# Shaping a minibinder for a Paracoccaceae antidote protein

The target is a putative addiction module antidote protein from Paracoccaceae: MTIETTPFDAAEFLGSPEAQAIFFRDALETGDAGYIAHALGVIVRARGMSQAARDAGLSREALYKALSPTGNPTLSILLGVTKALNIRLEASAIPAEMKP

The starting design is an 81-residue minibinder: MLTEEEERILRSLKPDEPEVIQLDENRIVIVSSDKLEGIRLADRLAYLLPDWTAESFKEDGVYVIILKKGKKEIIFIIFPQ

The site has two parts. An extended stretch of the target, from I3 to F8, lies alongside the binder's third strand and pairs with it through backbone hydrogen bonds. Next to it, a mostly helical target surface meets the binder's second helix, presenting aromatic F13, F23, Y35 and H38 along with acidic D26 and D32.

All structures and binding changes here come from computational prediction, with nothing measured at the bench. Each round applies mutations to the current lead, the best design so far, and is judged against it.

## The strand edge and the patch around target F13

What happens with S to R at position 33 and Y to L at position 63? Predicted affinity increases, and both mutations carry forward. Binder position 33 lies in a loop with no steady hold on the target. Position 63, on the fourth strand, rests against target F13 with either side chain, while binder E55 gains contact with target T6. Leucine may suit this nonpolar spot better, though the two mutations cannot be separated.

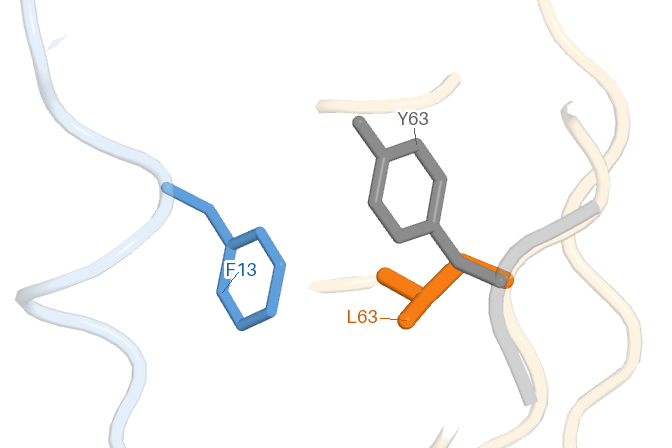
Y to L at position 63 beside target F13, with the old side chain gray, the new one orange and the target blue. Only one of the repeated predictions is pictured each time, with dashes for its possible hydrogen bonds; the text follows the consensus of the predictions, so the two can differ.

How does the design take A to R at position 42 with S to H at position 56? The pair is predicted to be strongly deleterious. Both original side chains are small and lie against target F8. The histidine adds contacts with target T6 and F13, but binder D43 loses touch with target F8 and A10 and drops its hydrogen bond to Y35. Extra bulk around F8 plausibly displaces the binder's helix.

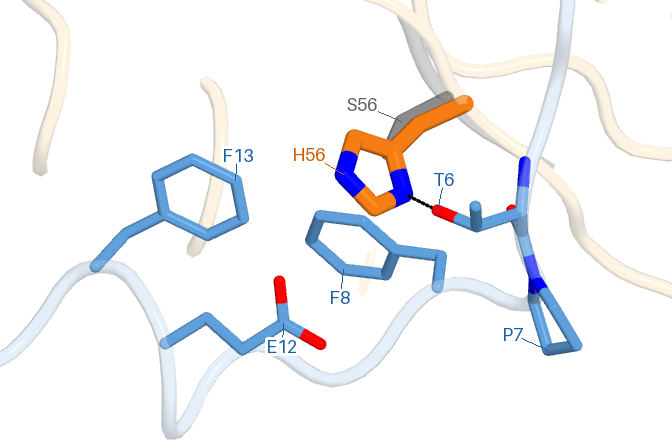
S to H at position 56, with target T6, F8 and F13.

What about L to Y at position 36 and L to F at position 63? Predicted affinity decreases. On the second helix, leucine 36 touches target A19 and I22, whereas tyrosine trades I22 for L14. The phenylalanine still meets target F13, and binder E55 loses its contact with target T6. Rings may fit this patch less comfortably than leucines.

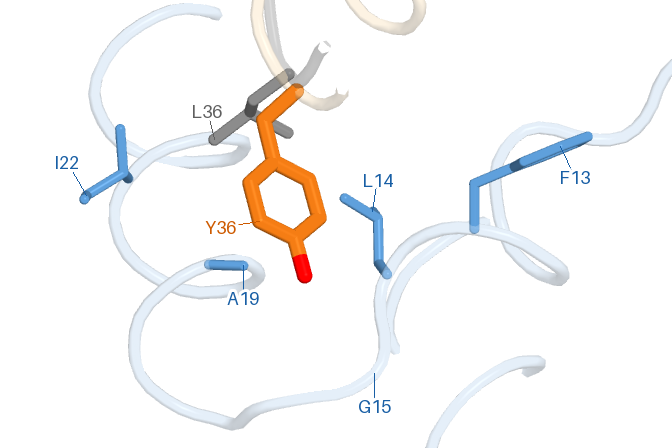
L to Y at position 36, near target L14, A19 and I22.

What follows from E to Y at position 7 and E to R at position 55? This round is predicted to stabilize the complex and becomes the current lead. Position 7, in the binder's first helix, has no lasting target contact. On the third strand, arginine 55 hydrogen bonds to target T5 as glutamate does, adds a bond to its backbone and extends to P7. Its reach and hydrogen bond donors offer the likelier explanation.

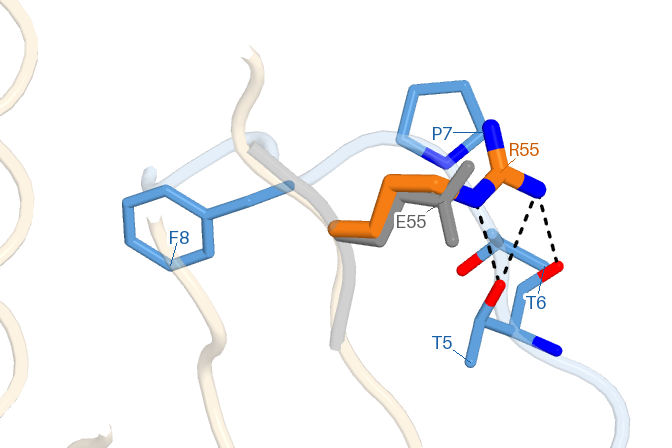
E to R at position 55, alongside target T5, T6, P7 and F8.

## The middle of the second helix

Where do S to V at position 32 and R to Y at position 40 take the design? They are predicted to be beneficial, and both join the current lead. Binder position 32, on the second strand, makes no steady target contact. Position 40 gives up a salt bridge to target D26, but the tyrosine stays against F23 and D26 and also covers T30 and Y35. Broader coverage appears to outweigh the charge pair.

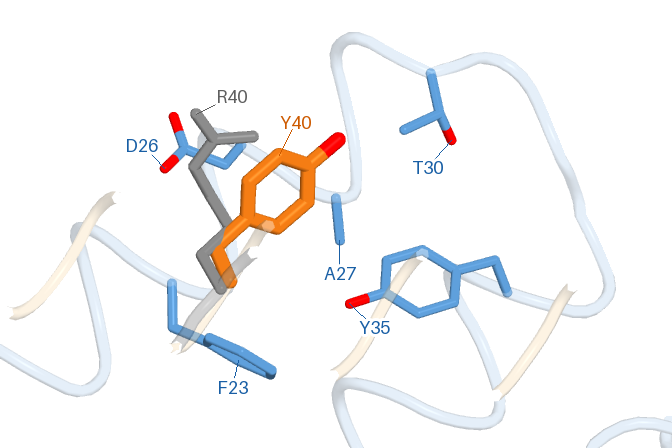
R to Y at position 40, facing target F23, D26, T30 and Y35.

And D to E at position 16 with Y to R at position 40? Together they are predicted to be harmful. The salt bridge to target D26 returns, but position 40 lets go of target T30 and Y35, and binder R44 sits less closely against target D32. With loop position 16 making no steady contact, this reversal supports a preference for tyrosine at 40.

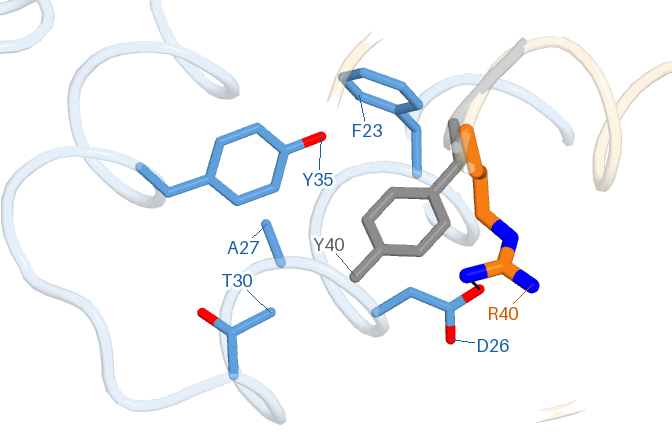
Y to R at position 40, with target F23, D26, T30 and Y35.

What is the effect of K to T at position 14 and D to N at position 43? The modelled affinity falls. Position 14 is another loop residue without a steady partner. Binder D43 hydrogen bonds to target Y35 and H38, and asparagine keeps the Y35 bond while losing H38. The two side chains are similar in size, so the carboxylate's charge or its ability to accept hydrogen bonds probably matters.

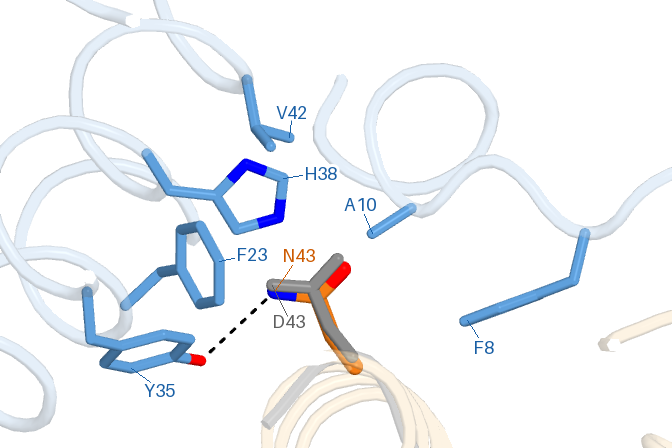
D to N at position 43, among target A10, F23, Y35 and H38.

## The surface around target D32 and Y35

How do D to Q at position 43 and R to E at position 44 fare? They are predicted to destabilize the complex severely. Glutamine bonds to target H38 but not Y35. Binder R44 spans target T30, D32 and Y35, forming a salt bridge with D32, whereas glutamate retains only Y35 and brings a like charge toward D32. Binder Y40 also shifts from target D26 and Y35 toward A19 and I22, suggesting a wider disturbance.

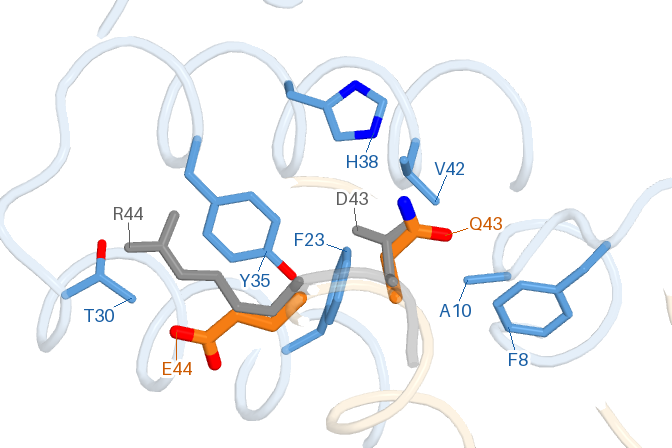
D to Q at position 43 and R to E at position 44, with target F23, T30, Y35 and H38.

What comes of R to P at position 44 and I to M at position 65? Predicted affinity drops sharply. On the fourth strand, methionine touches target F8 just as isoleucine does. Proline loses target T30 and the D32 salt bridge, and binder Y40 again moves toward target A19 and I22. Lacking a backbone amide hydrogen, proline may also strain the helix.

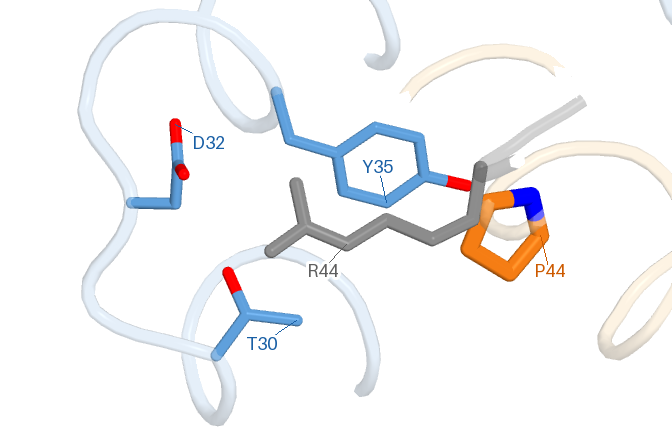
R to P at position 44, opposite target T30, D32 and Y35.

What if K to R at position 35 accompanies R to E at position 44? The combination is predicted to be deleterious. Binder K35 only grazes target F13, and arginine there finds no steady partner. Glutamate 44 again gives up target T30 and D32, the probable source of the loss. The penalty is milder than when glutamine replaces D43 alongside it, hinting that D43 has value of its own.

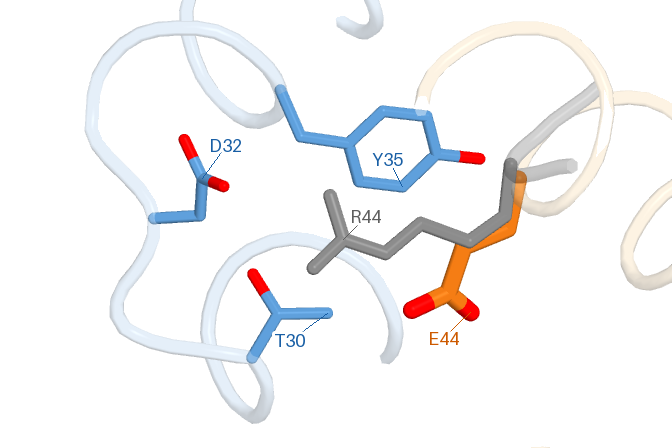
R to E at position 44, near target T30, D32 and Y35.

How about R to T at position 44 with S to L at position 56? A large decrease in affinity is predicted. Threonine hydrogen bonds to target Y35 but loses target D32, and binder Y47 parts from D32 as well. Leucine 56 preserves the strand pairing and reaches target F13. The new contacts apparently cannot replace the hold on D32, and bulk at 56 may add to the cost.

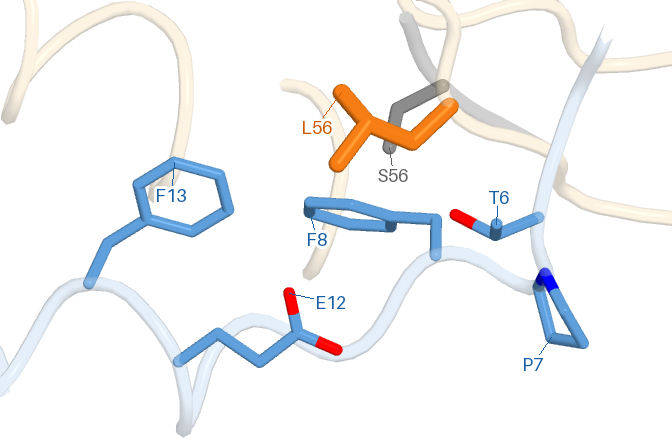
S to L at position 56, beside target T6, F8 and F13.

What do Y to F at position 40 and R to E at position 44 do together? They are predicted to destabilize the complex. Glutamate once more forfeits the salt bridge. Phenylalanine stays on target F23 but leaves D26, T30 and Y35 for L14 and I22, while binder L36 loses its own contact with I22. Either mutation could contribute.

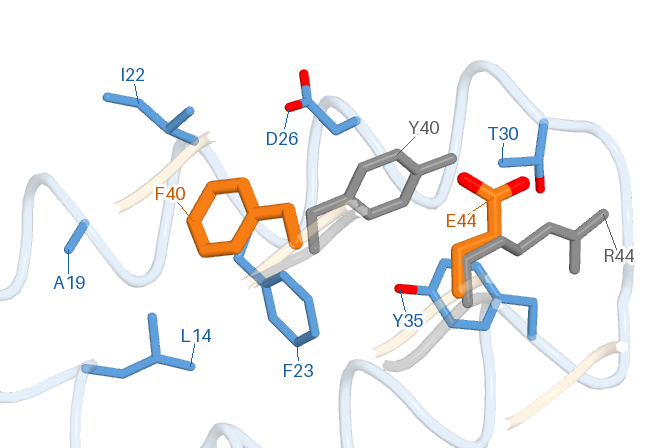
Y to F at position 40 and R to E at position 44, with target L14, I22, F23, D26 and Y35.

## Across the helix and the paired strand

Does anything change with Y to F at position 40 and R to K at position 55? Yes, predicted affinity decreases. Phenylalanine makes the same move toward target L14 and I22 even with binder R44 present, so the tyrosine hydroxyl may help orient the ring. Lysine keeps the positive charge at 55 but loses hydrogen bonding to target T5 and contact with P7.

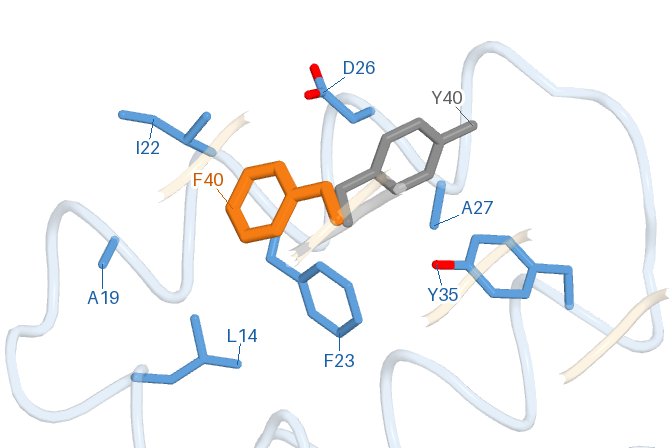
Y to F at position 40, among target L14, I22, F23, D26 and Y35.

What results from S to A at position 56 and E to M at position 59? These third-strand mutations are predicted to be harmful. Alanine keeps the backbone bond to target T6 and the contact with F8, and methionine settles against target I3, which glutamate only brushes. Binder D43 gains target F8, while binder L36 loses target I22. The contacts do not clearly explain the decline.

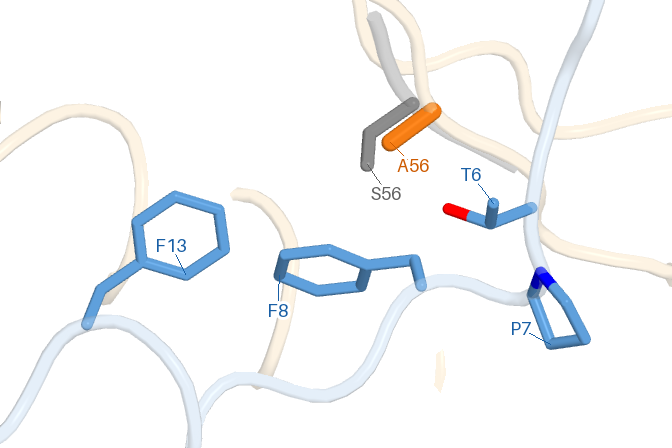
S to A at position 56, with target T6, P7, F8 and F13.

How does the complex respond to R to D at position 44 and Y to R at position 47? It is predicted to be greatly destabilized. Aspartate loses the salt bridge to target D32, and the new arginine, a helical turn along, forms one instead. Gone, however, are the tyrosine's contacts with target G34 and P69 and its hydrogen bond to the Y35 backbone. A relocated charge pair seems a poor substitute for the original fit.

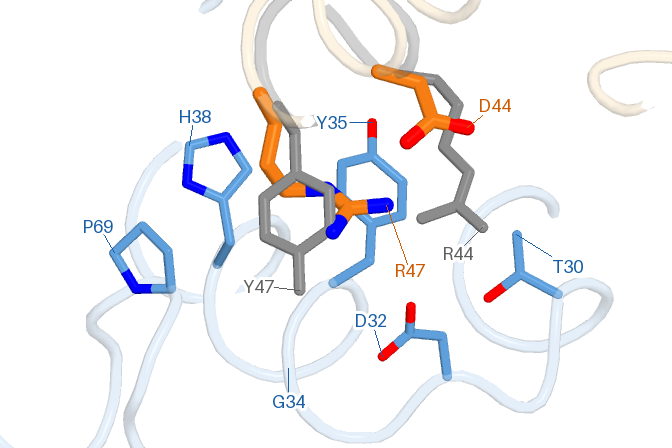
Y to R at position 47 and R to D at position 44, around target D32, G34, Y35, H38 and P69.

What of Y to L at position 40 with R to S at position 55? Computed affinity goes down. Leucine touches target F23 and D26 without reaching T30 or Y35. Serine merely skims the target from T5 to F8, with no hydrogen bond to T5. Both smaller side chains cover less of the target, a likely reason for the loss.

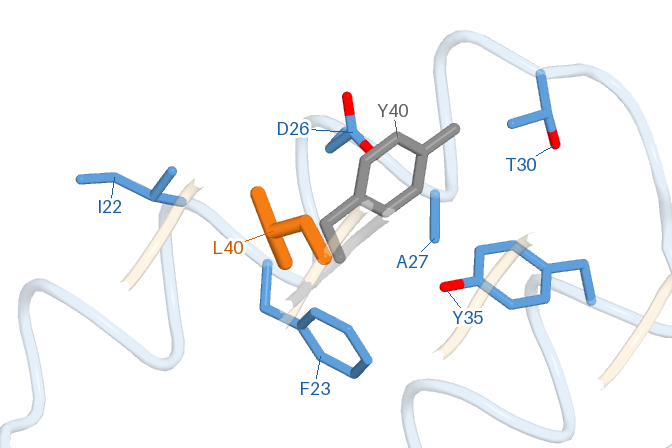
Y to L at position 40, facing target F23, D26, T30 and Y35.

What happens with D to H at position 43 and R to Y at position 55? The round is predicted to be highly deleterious. Histidine touches target F8, A10, F23 and Y35 and bonds to H38, yet loses the hydrogen bond to Y35. Tyrosine 55 simply leans on target T5. Binder L36, Y40 and R44 each lose some contact too, so the larger residue at 43 may be unsettling its neighbours.

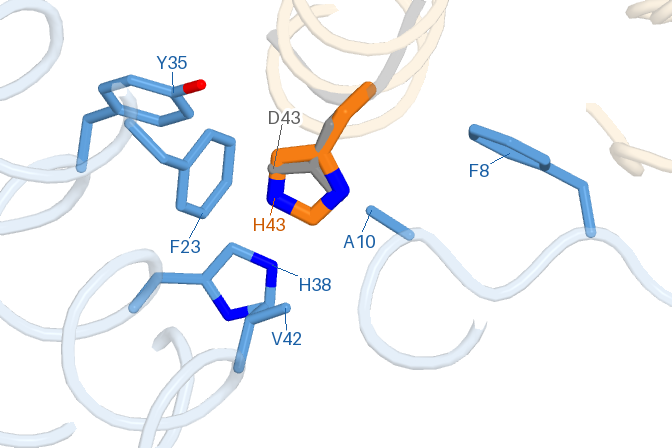
D to H at position 43, surrounded by target F8, A10, F23, Y35 and H38.

## What this target wants from a binder

The best design overall comes from the fifth round: MLTEEEYRILRSLKPDEPEVIQLDENRIVIVVRDKLEGIYLADRLAYLLPDWTARSFKEDGVLVIILKKGKKEIIFIIFPQ

Its predicted affinity is far higher than that of the starting design. It carries Y40, R55 and L63 at the interface, plus Y7, V32 and R33, which make no steady target contact. Its modelled interface is confident, although the mutations come in pairs and their individual roles remain inferences.

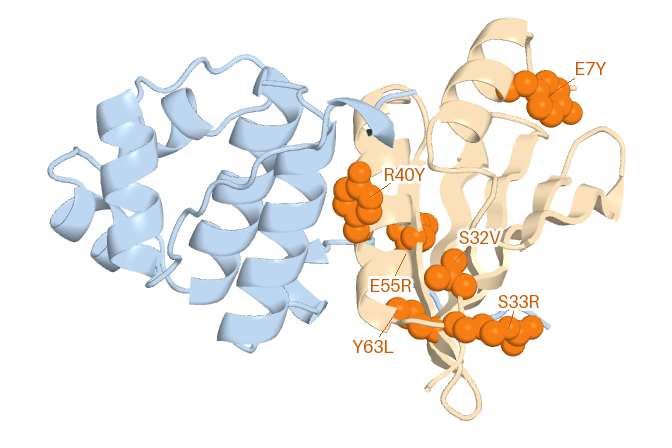
The final complex, with the target pale blue, the binder pale orange and side chains that differ from the start as orange spheres.

On the binder's second helix, the predictions favor tyrosine at 40, spread across target F23, D26, T30 and Y35, and aspartate at 43, hydrogen bonding to both target Y35 and H38. They favor arginine at 44 for the salt bridge to target D32, and tyrosine at 47 to engage that same residue and the target's Y35 backbone.

Along the strand, they favor backbone pairing of binder A54 and S56 with target F8 and T6, and arginine at 55 reaching target T5 and P7. Nonpolar binder residues L36, I39, A42, L63 and I65 cover the target patch formed by F8, A10, F13, A19 and I22.

The predictions argue against bulk at 42 and 56, an acid, proline or threonine at 44, and rings at 36 and 63 together. Even close substitutes, such as phenylalanine at 40, asparagine at 43, lysine at 55 and alanine at 56, appear only in designs with lower predicted affinity. Added contacts are not expected to pay when they cost the polar bonds to target D32, Y35 and H38.